# Editing a minibinder against a Kribbella NUDIX hydrolase

The target was a NUDIX hydrolase from Kribbella: MTDTPSALRHPGAADGERPRARHEYGVRIGAGAVLRPGATAAVLDGERLLLTRRSDNGEWCLPGGGIDPGERPAETAEREVLEETGLTVRATELLGVYSDPDIVVVYPDGNRVQILGVLFRAEIVAGTAGVSDEVTEIGWFTAAEAAELPVIANHVPLLPTAYGLAGPYFNRPA

The starting binder had 80 residues: MEEEQKLKAEAILRQLAAWDIDNMTNEALKLTMKWIAKSLNVDSDEEKAELLKIAKRMADQSDNPDYQRLYEALKEVFGE

Predicted structure:
């Protein structure tokens, strides 16, 4: 049983000082947006899931980000965990595919994006988790502890699968 | 609740109902309702009642039985 603190904070970080992406919600408003591919990682240590608090919006999320040209999605998930937390991980299993047409991310430059994301299980290979420039806090949370965190809307439905409490995540036809 | 919160609630519930929750345990579903309420910053009794009305309306307007199950789970969580 580890005695790891539930969260690590970047010293001096100030919530709300940075331009923030915002979200718009509505029935299938993603039809008017650009589709952007992304990848996320579920990293478990026992019953605790790795979550990061983003510097740009102050909400908690699974580590991850946009797929760069030239990358496979699993490589993106591994790179984003390393960049955001310092941990080297290996993606070992596809956990799901998600895209929510009812949620659009609006970036400060005005780009409107619907995310198409791929979720992987990832196992720790090396390193110790620490904060980076992209995140203000990181932490390892049980499912119950995560109920006290404001998780970003498009990751909330993924949490049961990320914790291993449900099977693979994918959207079925209506 | 503000209009944006209501739209956010609807988006999250639609996303969940678009996924097969039949195989989730009731405990996992209750945790999910807690995650949703926290993501929406729903805390007061008035806000909880408004969220329940949204979930109930969505269940009444759909043939997908998952909406009724989501509503019942949310009701149980707010009654605890």
């Amino acid at each position: 049983m580890t005695d790891t603190p539930s969260a690590l904070r970047h010293p001096g970080a100030a919530d709300g000082e940075r331009p923030r992406a915002r979200h718009e919600y509505g029935v299938r408003i993603g039809a008017g947006a650009v589709l952007r591919p992304g990848a996320t990682a579920a990293v478990l240590d026992g019953e605790r899931l790795l979550l990061t608090r983003r510097s740009d919006n102050g909400e908690w999320c699974l580590p991850g980000g946009g797929i760069d040209p030239g990358e496979r999605p699993a490589e993106t998930a591994e790179r984003e965990v390393l960049e955001e937390t310092g941990l080297t991980v290996r993606a070992t299993e596809l956990l799901g595919v998600y895209s929510d047409p009812d949620i659009v991310v609006v970036y400060p430059d005005g780009n409107r994006v619907q995310i198409l994301g791929v979720l992987f299980r990832a196992e720790i290979v090396a390193g110790t988790a620490g904060v980076s420039d992209e995140v203000t806090e990181i932490g390892w949370f049980t499912a119950a502890e995560a109920a006290e965190l404001p998780v970003i809307a498009n990751h909330v439905p993924l949490l049961p699968t990320a914790y291993g409490l449900a099977g693979p995540y994918f959207n079925r036809p209506a | 609740m503000e209009e944006e919160q209501k739209l956010k609630a609807e988006a999250i519930l639609r996303q969940l109902a678009a996924w097969d929750i039949d195989n989730m345990t009731n405990e996992a579903l209750k945790l999910t309702m807690k995650w949703i309420a926290k993501s929406l910053n729903v805390d007061s009794d008035e806000e909880k009642a408004e969220l329940l009305k949204i979930a109930k309306r969505m269940a009444d307007q759909s043939d997908n039985p998952d909406y009724q199950r989501l509503y019942e789970a949310l009701k149980e969580v707010f009654g605890e």

Let's begin with the site. The binder's first helix lay across the target's Tyr25, Glu59, Asp102, Ala153 and Pro157. The loop after it met the target's Pro168 to Arg172, and the second helix covered a largely nonpolar stretch from the target's Ala143 to Tyr163. All structures and outcomes here were computed, and no affinity was measured.

## Along the two helices

We start on the binder's second helix, where lysine 34 to leucine was predicted to be advantageous. Lysine had rested against the target's Ala147, and leucine only grazed it, so the contacts don't explain the gain. This variant became the working design.

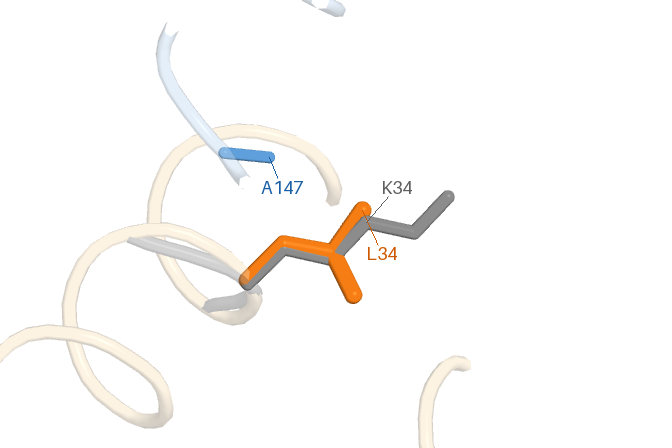
Lysine 34 to leucine beside Ala147, with the old side chain gray, the new one orange and target residues blue. The close-ups each come from a single predicted structure, whose polar contacts are dashed; only those that persist from model to model count as bonds in the text.

Next came glutamine 15 to serine with isoleucine 36 to leucine, a pair predicted to be advantageous. Glutamine had touched the target's Asp100 and Pro157 and hydrogen-bonded to Tyr169 and Asn171; serine kept just the Tyr169 bond. Position 36 skimmed the target's Val156 either way. Elsewhere, the binder's Ile12 gained contact with Val156, while its Trp19 left the target's Phe170. A smaller residue may have let the helix settle, but neither edit was tested alone. Both entered the working design.

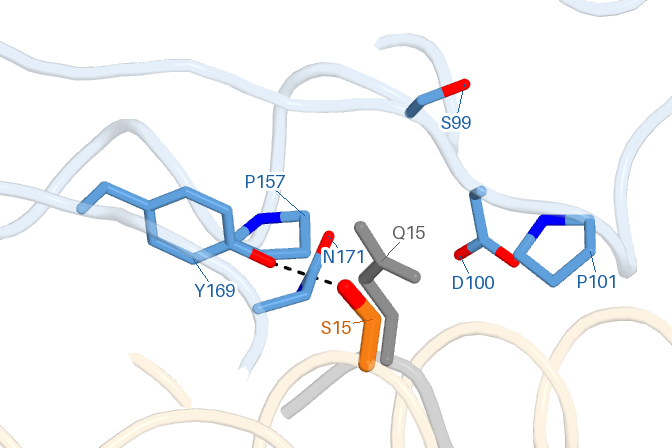
Glutamine 15 to serine, with the target's Asp100, Pro157, Tyr169 and Asn171.

Leucine 16 to isoleucine with alanine 18 to glycine was predicted to be tolerated, with no gain, so the working design stood. Isoleucine still covered the target's Pro157. Glycine kept the backbone hydrogen bond to the target's Arg172, which needs no side chain.

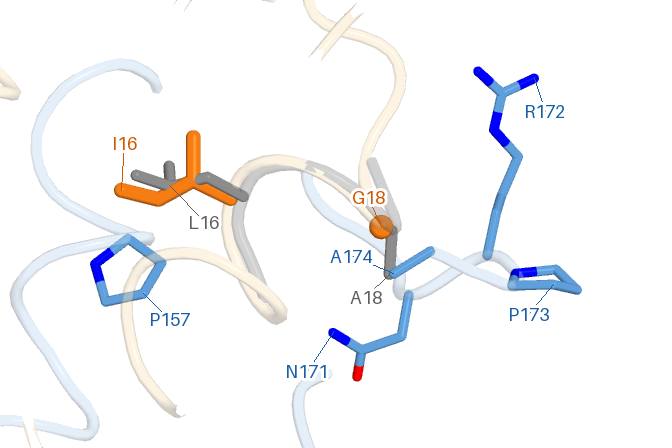
Leucine 16 to isoleucine and alanine 18 to glycine, near the target's Pro157 and Arg172.

## The first helix and the loop beyond it

For alanine 11 to leucine, the prediction was severely damaging. Alanine had sat against the target's Asp102, and leucine also reached Tyr25, Asp100 and Ile103. The binder's Ser15 switched its hydrogen bond from the target's Tyr169 to Asp100. Notice that more contact did not help: leucine probably crowded a tight space beside charged groups.

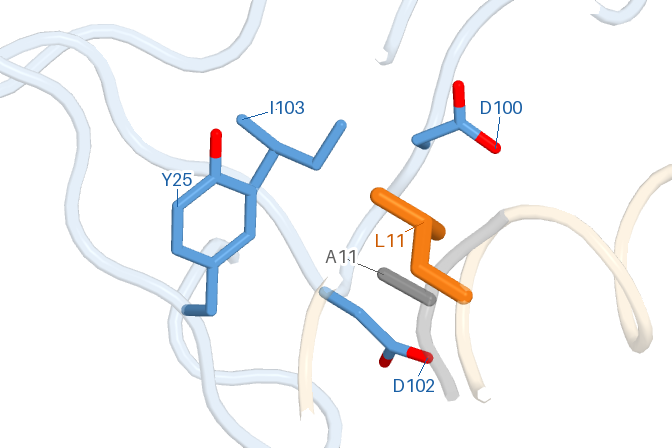
Alanine 11 to leucine among the target's Tyr25, Asp100, Asp102 and Ile103.

Lysine 8 to tyrosine was also predicted to be severely damaging. Both residues lay against the target's Tyr25 and Ala153, but the uncharged ring could not replace lysine's salt bridge to Glu59. The binder's Ile12 and Trp19 also lost touch with the target's Val156 and Pro160, respectively. Lost charge pairing and added bulk may both have mattered.

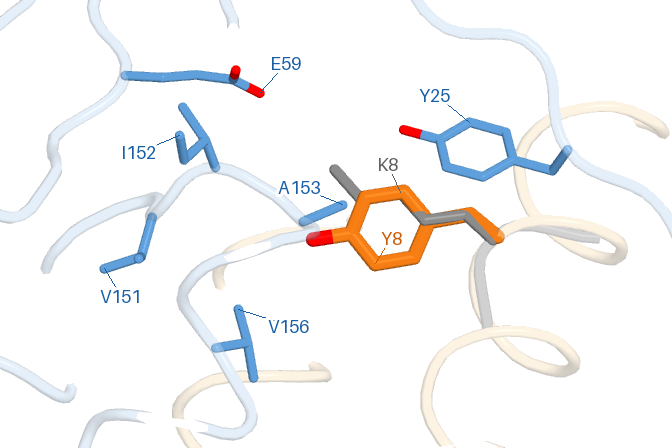
Lysine 8 to tyrosine, with the target's Tyr25, Glu59 and Ala153.

Glutamate 4 to serine came out neutral in the prediction and was not kept. Glutamate had leaned on the target's Tyr25, which serine hardly reached, suggesting that this contact contributed little.

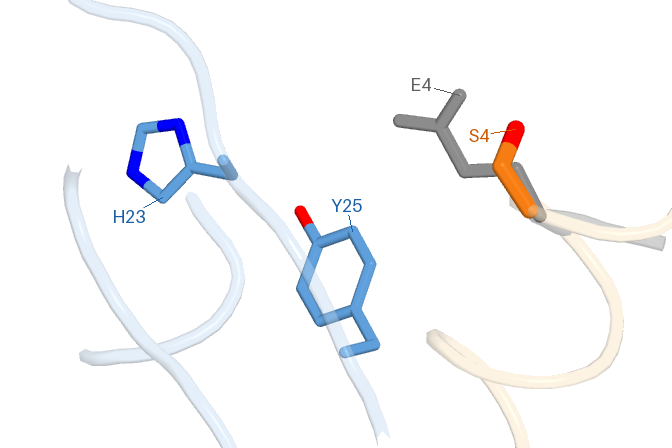
Glutamate 4 to serine near the target's His23 and Tyr25.

Alanine 18 to glycine with tryptophan 19 to leucine was predicted to be tolerated, without improving the working design. Tryptophan had spanned the target's Pro160, Ala166, Pro168 and Tyr169, hydrogen-bonding to the Pro168 backbone. Leucine retained Tyr169, and its backbone bonded to Arg172 as glycine's bond there faded. The binder's Ala28 and Leu31 picked up the target's Leu165 and Ala144, perhaps compensating for the missing ring.

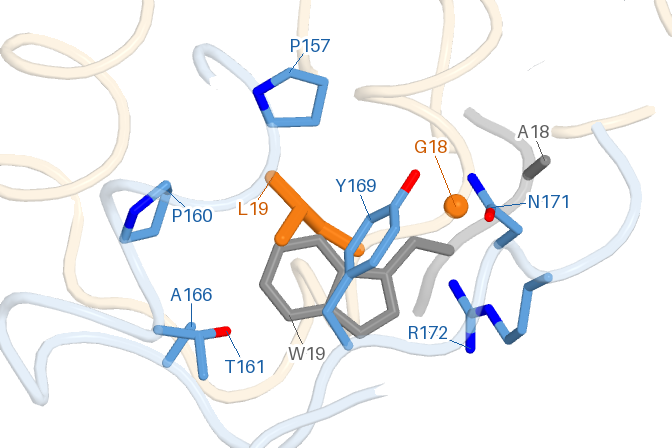
Alanine 18 to glycine and tryptophan 19 to leucine, with the target's Pro160, Ala166, Tyr169 and Arg172.

## Across the interface

On the second helix, lysine 38 to arginine was predicted to be tolerated but no better, and was left out. Arginine lay along the target's Ala147, Glu148, Leu149 and Pro150 as lysine had, adding a hydrogen bond to the Glu148 backbone. Either long, positive side chain seemed to suit this surface.

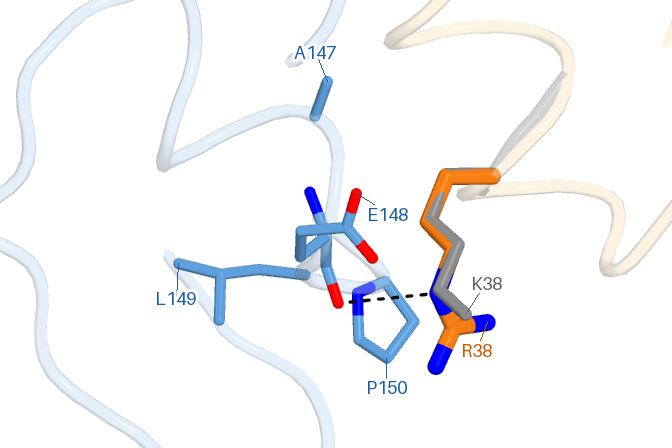
Lysine 38 to arginine along the target's Ala147 to Pro150.

Glutamate 2 to threonine together with tryptophan 19 to threonine left the prediction essentially unchanged. Position 2 had no lasting contact with the target before or after. Thr19 gave up most of tryptophan's reach, but still touched the target's Tyr169 and hydrogen-bonded to the Phe170 backbone.

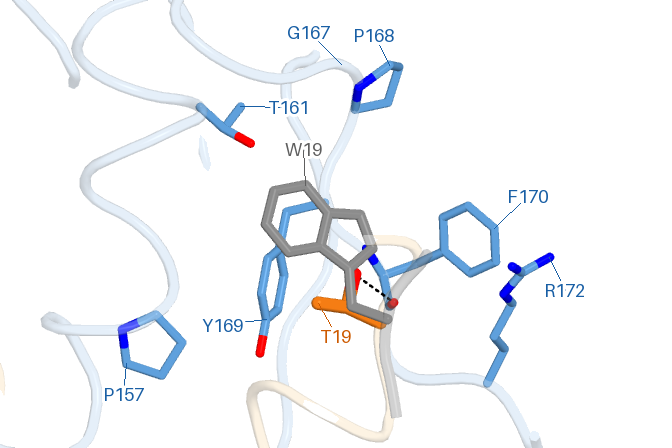
Tryptophan 19 to threonine, with the target's Pro168, Tyr169 and Phe170.

Taken alone, tryptophan 19 to threonine was likewise predicted to be tolerated. Threonine made the same contacts, so the position 2 edit had apparently hidden no penalty. With nothing gained, the working design kept tryptophan.

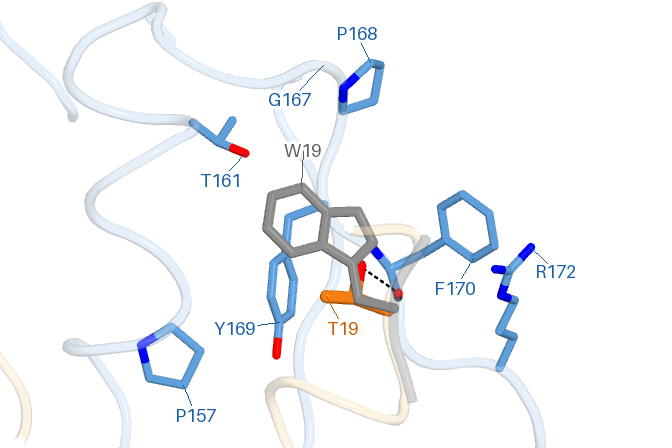
Tryptophan 19 to threonine beside the target's Gly167 to Phe170.

Combining alanine 11 to valine with lysine 38 to arginine was predicted to be damaging. Arginine repeated its earlier contacts, while valine extended beyond the target's Asp102 to Tyr25 and Ile103. Since arginine alone had been neutral, valine was the likely cause. Both larger residues at position 11 thus pointed to a shortage of room.

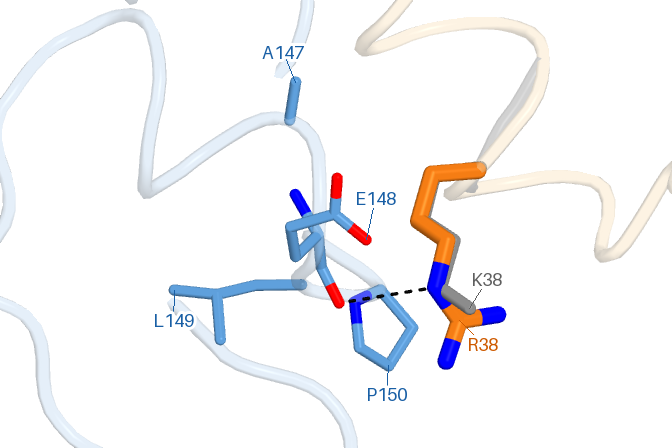
Lysine 38 to arginine, with the target's Ala147, Glu148, Leu149 and Pro150.

Alanine 18 to glycine with tryptophan 19 to threonine was predicted to be tolerated, again leaving the working design in place. Both new residues hydrogen-bonded through their backbones to the target's Arg172, and threonine stayed against Tyr169. Every replacement for tryptophan had kept that tyrosine contact, which may have been enough.

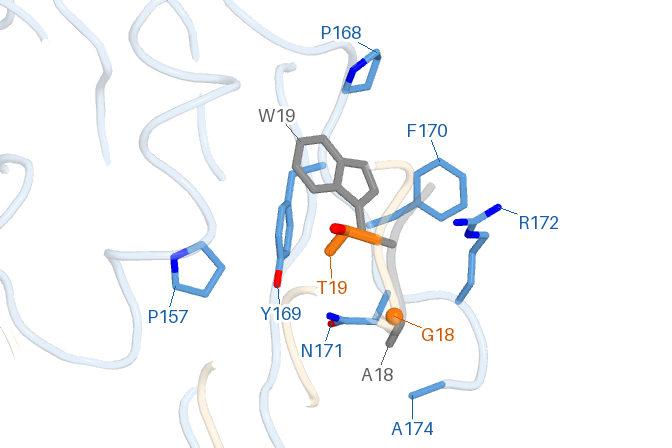
Alanine 18 to glycine and tryptophan 19 to threonine, near the target's Tyr169 and Arg172.

Back at the start of the first helix, glutamate 4 to alanine made no appreciable predicted difference and was not adopted. Like serine, alanine nearly lost contact with the target's Tyr25, further evidence that this edge position did not need a long side chain.

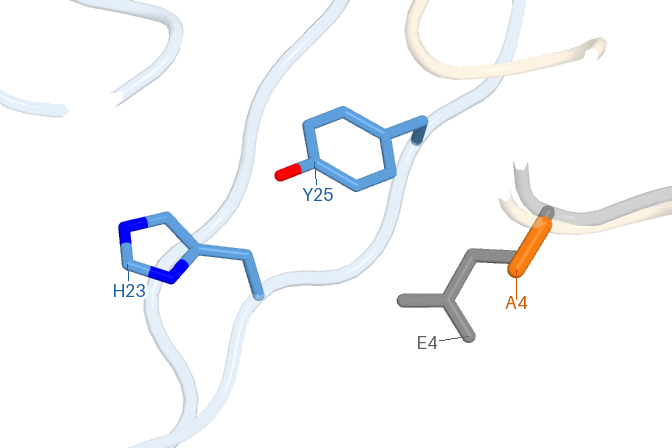
Glutamate 4 to alanine near the target's His23 and Tyr25.

## The face of the second helix

Leucine 31 to glutamate was predicted to be severely damaging. Leucine had nestled against the target's Ala143, whereas glutamate merely brushed Ala143 and Ala144. Alanine side chains offer a carboxylate no partner, so the edit probably traded a nonpolar contact for a poorly accommodated charge. New contacts elsewhere, including the binder's Thr32 with the target's Pro160, did not rescue it.

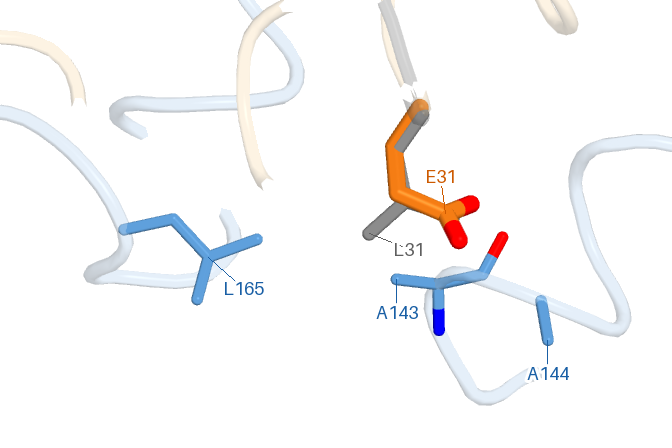
Leucine 31 to glutamate, with the target's Ala143, Ala144 and Leu165.

Threonine 32 to proline with leucine 36 to glutamine gave a severely damaging prediction. Contacts there stayed faint: position 32 grazed the target's Pro160, and now Val156 too, while position 36 still skimmed Val156. The binder's Glu4 also left the target's Tyr25. Proline can disrupt a helix, and glutamine may have weakened nonpolar packing, but the pair could not tell us which mattered.

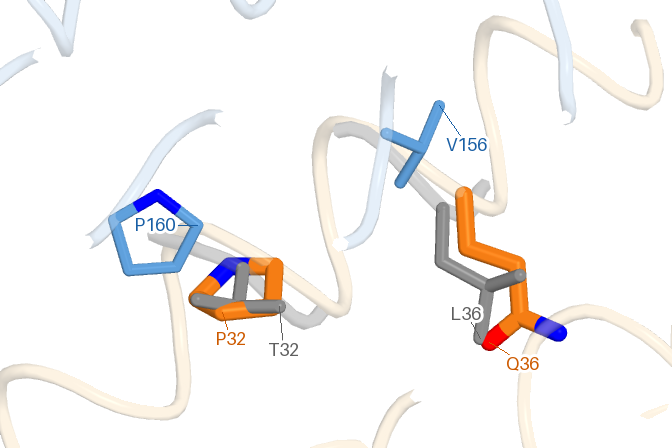
Threonine 32 to proline and leucine 36 to glutamine, near the target's Val156 and Pro160.

Lysine 38 to isoleucine was predicted to be severely damaging. Lysine had stretched along the target's Ala147 to Pro150, but the variant could not be placed reliably on the target, so we have no new contacts to read. Since arginine had been tolerated, the shorter, branched isoleucine may have lacked the necessary reach or charge.

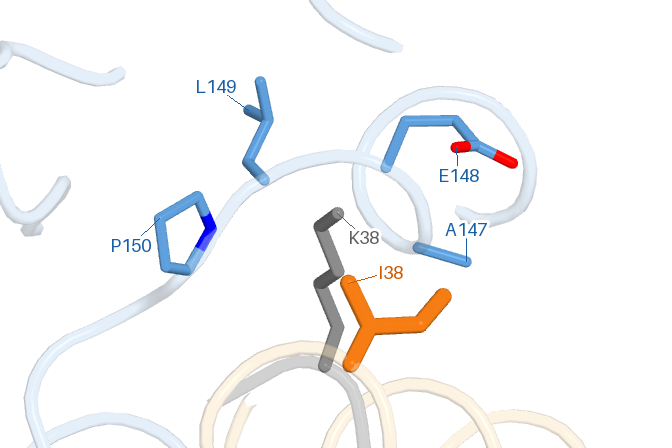
Lysine 38 to isoleucine, laid onto the earlier design's pose beside the target's Ala147 to Pro150.

## What this target wants from a binder

The best design overall carried lysine 34 to leucine, glutamine 15 to serine and isoleucine 36 to leucine. It was predicted to improve on the start, with a confidently modelled interface.

Its sequence was: MEEEQKLKAEAILRSLAAWDIDNMTNEALKLTMLWLAKSLNVDSDEEKAELLKIAKRMADQSDNPDYQRLYEALKEVFGE

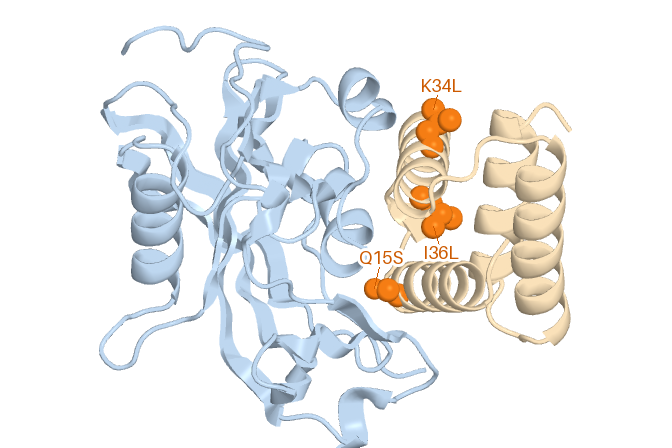
The final complex, with the target pale blue, the binder pale orange and side chains that differ from the start as orange spheres.

So what did the predictions favor? On the binder's first helix, they favored lysine at 8, paired with the target's Glu59, and a small alanine at 11 against Asp102. Serine at 15, bonded to the target's Tyr169, was favored in company with leucine at 36.

On the second helix, they favored nonpolar leucine at 31 against the target's Ala143, leucine over lysine at 34, and a long, positive residue at 38. The binder's Trp35 made broad contact from the target's Ala143 to Tyr163, and its Arg14 formed a salt bridge with Asp102, but neither was edited, so their importance remained untested.

Binder positions 2, 4, 16, 18 and 19 accepted the replacements tried. The predictions argued against extra bulk at 11, tyrosine at 8, a negative charge at 31, isoleucine at 38, and proline at 32 combined with glutamine at 36.